Mutations in a minibinder for a Mollyvirus 2'-5' RNA ligase superfamily protein

The starting design is a 63-residue minibinder with two helices, and the prediction finds no reliable placement for it on its target, a Mollyvirus protein of the 2'-5' RNA ligase superfamily. All structures and binding outcomes here are computed, and none comes from measurement.

Target: MLDLMMFNYSSHIWTDTWAELINQDDLHPEEGIESDPHTTILYGVHEEVHGDDVLRAMPDTVKGMEIIVSTLSYFDNPNFDVLKFEIDDDKLKELHELVKSSFPHTLSFPDYKPHITVAYLKKGRAQKYIDMWADGYPPLTFYPTGLTYSNSDKSKTTTTW

Starting design: QSPKLFPEIFRLLAELQAEEHKLFQMLEENSEKFTEEEKEEIREEFYKKAREEFREFVKRYRQ

Here is the predicted structure of the unmutated complex.
Amino acid sequence: MLDLMMFNYSSHIWTDTWAELINQDDLHPEEGIESDPHTTILYGVHEEVHGDDVLRAMPDTVKGMEIIVSTLSYFDNPNFDVLKFEIDDDKLKELHELVKSSFPHTLSFPDYKPHITVAYLKKGRAQKYIDMWADGYPPLTFYPTGLTYSNSDKSKTTTTW
Amino acid sequence: QSPKLFPEIFRLLAELQAEEHKLFQMLEENSEKFTEEEKEEIREEFYKKAREEFREFVKRYRQ
Repeated sequence: MLDLMMFNYSSHIWTDTWAELINQDDLHPEEGIESDPHTTILYGVHEEVHGDDVLRAMPDTVKGMEIIVSTLSYFDNPNFDVLKFEIDDDKLKELHELVKSSFPHTLSFPDYKPHITVAYLKKGRAQKYIDMWADGYPPLTFYPTGLTYSNSDKSKTTTTW
Repeated sequence: QSPKLFPEIFRLLAELQAEEHKLFQMLEENSEKFTEEEKEEIREEFYKKAREEFREFVKRYRQ
């Protein structure tokens, strides 16, 4: 089991928005709209690492970061579609590399592909939302509200700003 | 099916998140002036107003 560092976003504005925009029949009945919007910075920090050390290593500039998204996509899996925004942000990649280079870790994937999960949909339901977005919607800016370090036992330390 | 609401709703979301960001910056810059309880109350009042504004906007579209 491995530890996780992530950005958090406001859940109220996020959740209320998607509850009004997504057809209720498209939602996966058990998973639904993501109730805790976040972006993983690094999954894979080894369990012996203390979360306070990782949080302390984060630069003060994280408090002013802007996360710009312009592409909606999905992950296909056996049980549901995972609707998500893709992030292409150099400062976020630098932060990922900072944690990766500073702490012992094991990566599950060779490439870092940051995202913000919107909702879990019934299989086959994500594409229509992706098509609607692809009609030229402008980029959106999200502002992290804090950082969370999640230990492998699910205990968490959160810094909110 | 018309997605006209989609772009305007995202603009509103972006505006509300920008306002949230400015509020969080103010609380951080003045951190010593507020207890954690006071900060939470200020944030909760912001979210209450933001949700109300958002719901009224969507309700008008669905009329």

Each candidate is made by mutating the running best and is compared with it.

Candidate 1. L16F changes a leucine in the binder's first helix, which has no assignable contacts while the pose is uncertain. The candidate is expected to be a stronger binder and becomes the running best. F16 lies against target loop residues H12 and I13, where a broad, flat ring may help the helix settle.

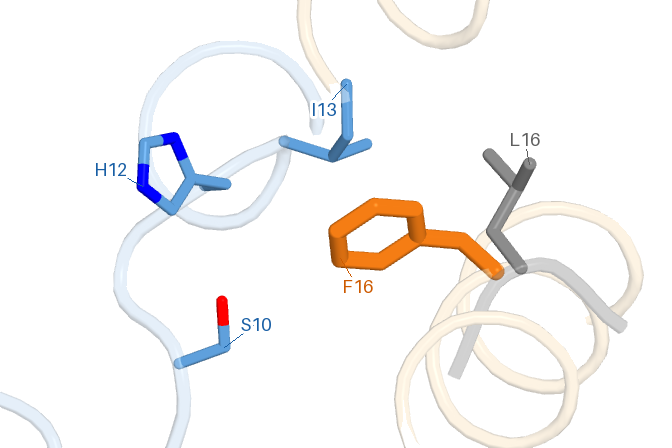
L16F near target S10, H12 and I13, with the old side chain in gray, the new one in orange and target residues in blue. In every panel, a dashed line is a polar contact in that particular model; the discussion ignores those that don't recur across predictions.

Candidate 2. F54I replaces a second-helix ring that covers target I13, D16, T17 and E20. A weaker binder is expected, and F54 stays. Of those partners, isoleucine keeps only T17, and the pose shifts. The smaller, branched side chain probably cannot span this stretch of the target.

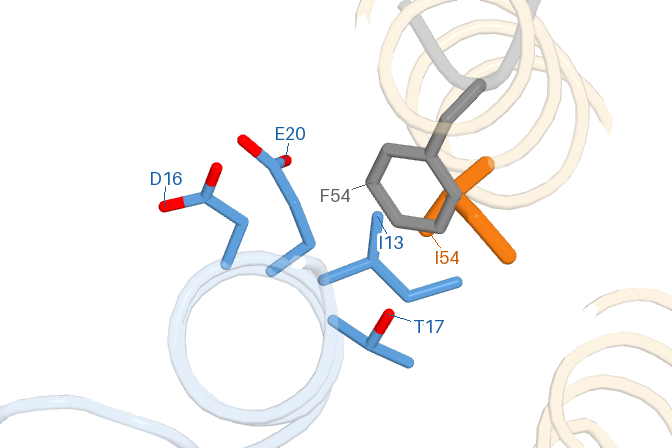
F54I with target I13, D16, T17 and E20.

Candidate 3. P7F alters a proline early in the first helix that rests on target Y137. Predicted binding is about the same, so the mutation is not kept. F7 also meets Y137, and the larger side chain finds no additional partner in this design.

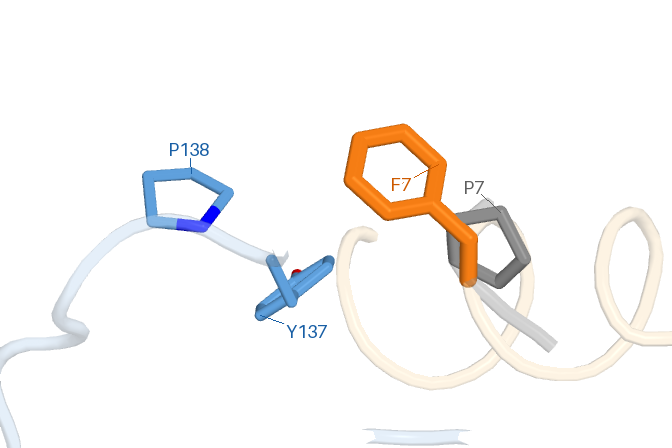
P7F beside target Y137 and P138.

Candidate 4. Q1M changes the binder's N-terminal residue, which hydrogen-bonds to the backbone of target E20. The candidate is expected to bind about as well as the running best and is set aside. Methionine reaches target L21 and M132, a nonpolar contact that may simply offset the lost hydrogen bond.

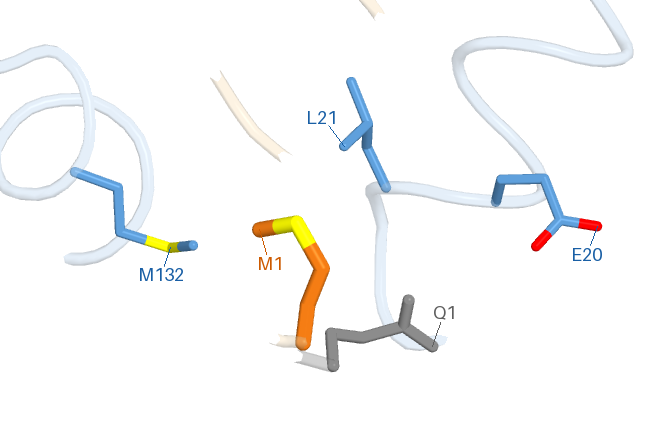
Q1M near target E20, L21 and M132.

Candidate 5. F10I replaces a first-helix ring that sits among target W18, L21, W133, Y137 and L140. The result is expected to be a much stronger binder and takes over as the running best. I10 retains W18, L21 and W133 and reaches target F85. Binder F6 now meets target L72 and Y129, and binder E8 hydrogen-bonds to target Y137. The compact side chain likely fits this hydrophobic pocket better, letting its neighbors settle too.

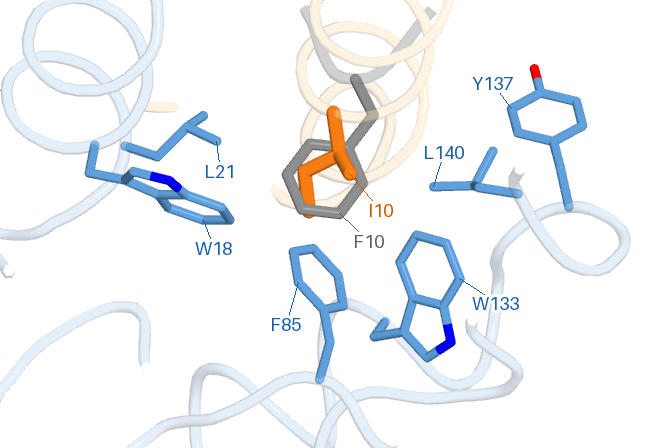
F10I among target W18, L21, F85, W133, Y137 and L140.

Candidate 6. F16N puts a small polar amide in place of the ring lying on target H12 and I13. This candidate is expected to be a weaker binder, so F16 remains. Asparagine touches I13 but loses H12, suggesting that the loop is better covered by a broad side chain.

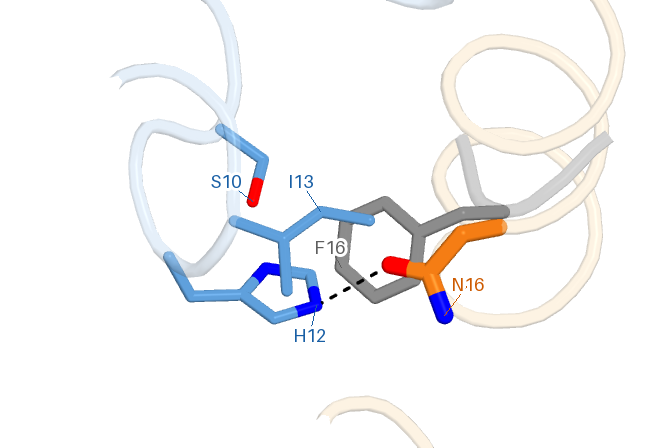
F16N beside target S10, H12 and I13.

Candidate 7. Q1W changes the N-terminal glutamine, which has no consistent target contact in the running best. Expected binding is essentially unchanged, and glutamine is retained. Tryptophan leans on target L21, but a contact from a probably mobile chain end may be worth little.

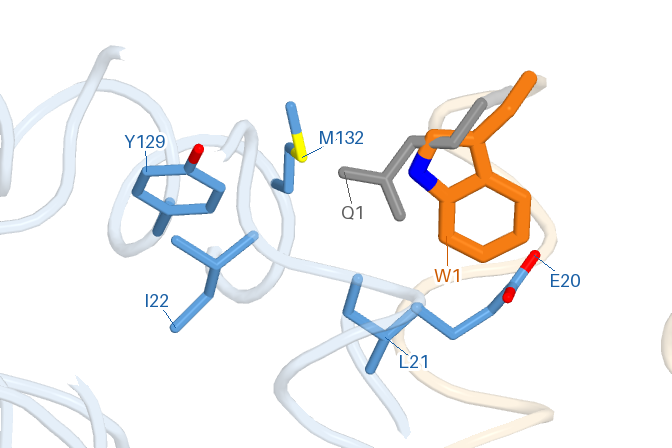
Q1W near target E20, L21, I22, Y129 and M132.

Candidate 8. L13T+E20D changes two first-helix residues. Binder L13 nestles among target I13, W14, T17, W18 and F142, while binder E20 hydrogen-bonds to target S10. The pair is expected to give a weaker binder and is dropped. T13 trades its predecessor's hydrophobic contacts for a hydrogen bond to target T17, and the shorter D20 only grazes target S10 and T145. Either loss could be responsible.

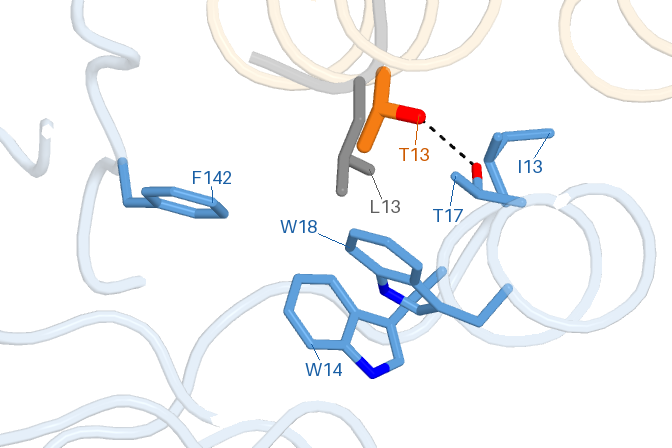
L13T with target I13, W14, T17, W18 and F142.

Candidate 9. Y47N replaces a second-helix tyrosine that rests against target H12. A weaker binder is expected, and the running best stands. N47 still touches H12 and adds a hydrogen bond to it, so local contacts do not explain the decline. Losses on the first helix may matter more, including binder I10 with target F85 and binder A14 with target F142.

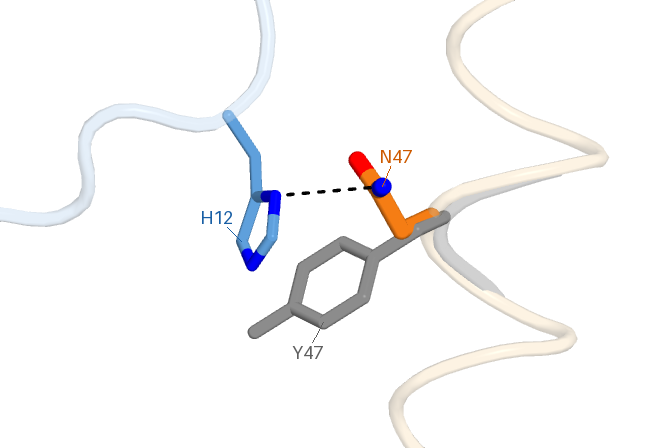
Y47N beside target H12.

Candidate 10. Q17M changes a first-helix glutamine that touches target F142 and hydrogen-bonds to the backbone of target Y143. The candidate is expected to be a stronger binder, making it the new running best. M17 gives up the hydrogen bond but sits among target Y9, W14 and F142, and binder F16 gains contact with target S10. A flexible, nonpolar side chain plausibly suits these aromatic surroundings better than an amide.

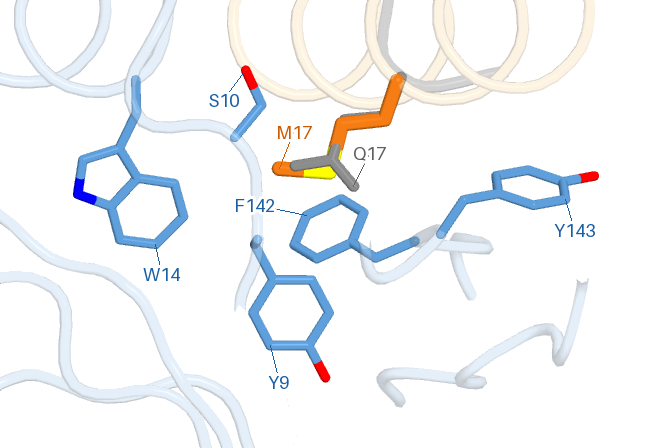
Q17M with target Y9, S10, W14, F142 and Y143.

Candidate 11. F6E introduces a charge into the first helix where a ring contacts target L21, L72, Y129 and M132. Predicted binding holds about level, and the mutation is not carried forward. E6 keeps only L21. However, binder P3 gains target Y129 and M132, and the backbone of binder K4 hydrogen-bonds to target Y137, which may compensate.

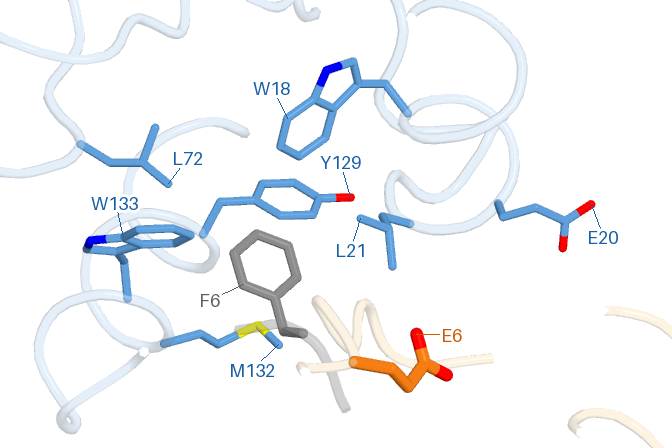
F6E near target W18, L21, L72, Y129 and M132.

Candidate 12. R11D reverses the charge of a first-helix residue that only brushes target Y137 and P138. No real change in binding is expected, and R11 stays. Aspartate makes just a glancing contact with P138. The position seems too peripheral for its charge to matter much.

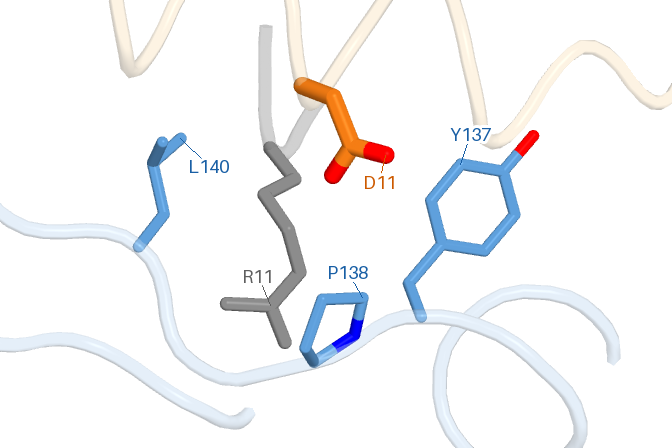
R11D near target Y137, P138 and L140.

Candidate 13. Y47L+R62Y changes two second-helix residues: Y47, which lies on target H12, and R62, which forms a salt bridge with target E20. This candidate is expected to be a much weaker binder and is discarded. L47 still meets H12, but Y62 cannot form the salt bridge and scarcely reaches target E20 and L21. Binder F16 also loses target S10 and H12. Both the lost charge pair and the disturbed loop contacts could contribute, and the mutations' effects cannot be separated.

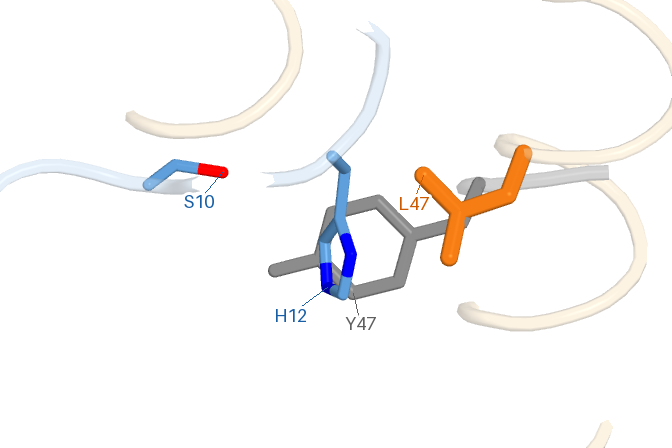
Y47L beside target S10 and H12.

Candidate 14. E20V replaces the binder glutamate that hydrogen-bonds to target S10. A much weaker binder is expected, so glutamate is kept. Valine cannot make that bond and has only a faint contact with target T145. Together with the shorter aspartate in candidate 8, this suggests that the position needs both reach and a polar tip.

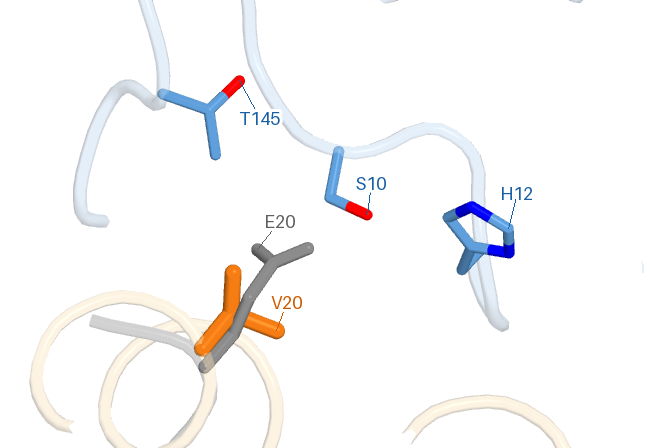
E20V near target S10, H12 and T145.

Candidate 15. F16L restores the starting leucine in place of the ring that now spans target S10, H12 and I13. The reversion is expected to be a weaker binder and is not adopted. L16 holds only I13, and the pose shifts. Leucine and asparagine both fall short here, which points to the ring's size and shape rather than hydrophobicity alone.

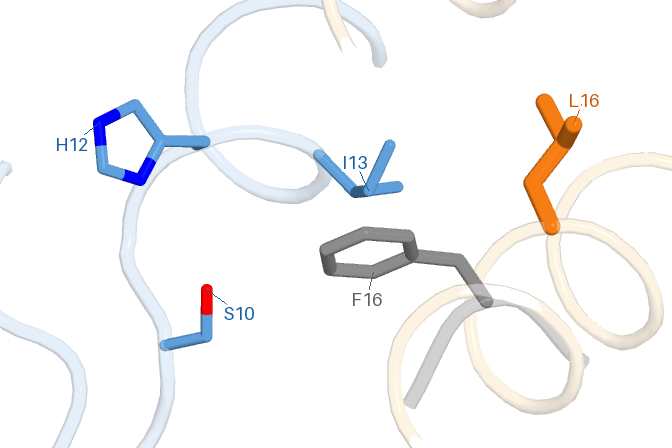
F16L beside target S10, H12 and I13.

Candidate 16. Q1M+P7F combines two mutations tried singly on an earlier design. Binder Q1 has no persistent partner, while P7 touches target Y137 and hydrogen-bonds to it through the backbone. The combination is expected to be a stronger binder and becomes the running best. M1 meets target L21, and F7 spreads across target W133, Y137, P138 and L140. Neither mutation helped alone when position 10 held phenylalanine, so the smaller I10 may leave room for F7. The gain still cannot be assigned to either one.

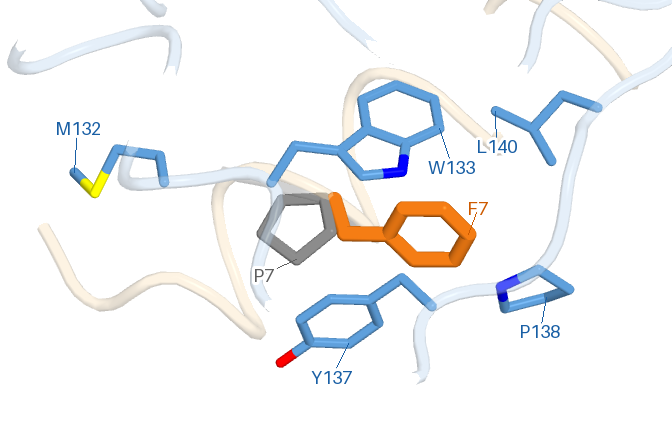
P7F with target M132, W133, Y137, P138 and L140.

The best design overall is candidate 16, which carries Q1M+P7F+F10I+L16F+Q17M. It has a confidently predicted interface and is expected to be a much stronger binder than the starting design.

Final design: MSPKLFFEIIRLLAEFMAEEHKLFQMLEENSEKFTEEEKEEIREEFYKKAREEFREFVKRYRQ

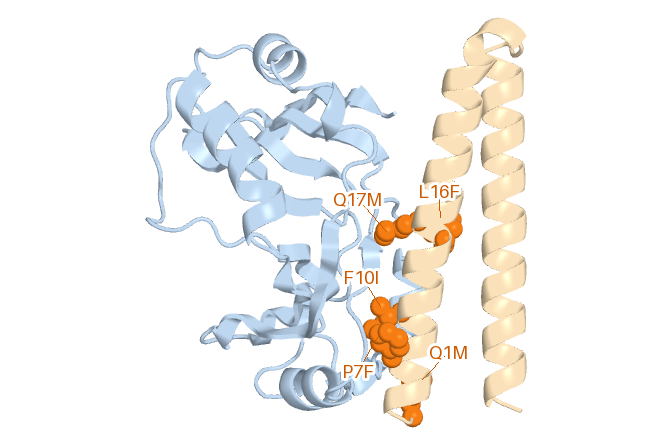
The final complex, with the target in pale blue, the binder in pale orange and side chains that differ from the start as orange spheres.

The predictions favor a first helix that lays well-fitted nonpolar side chains along the target's aromatic surface. Binder position 10 prefers compact isoleucine to phenylalanine in the pocket formed by target W18, L21, F85 and W133. Position 16 wants an aromatic ring over the target's S10, H12 and I13 loop, and position 17 suits methionine among target Y9, W14 and F142. Binder L13 and the M1 and F7 pair are also favored, though their support comes only from combined mutations.

Around this core, the predictions favor a long, polar glutamate at binder position 20 to reach target S10. On the second helix they favor F54 across target I13, D16 and T17, and Y47 against target H12. Binder R62, paired with target E20, appears worth keeping, although it is never changed alone. Positions 1, 6 and 11 tolerate the single mutations tried. The changes to avoid are smaller side chains at 16, 47 and 54, a short or nonpolar one at 20, and trading a close hydrophobic fit for a lone hydrogen bond.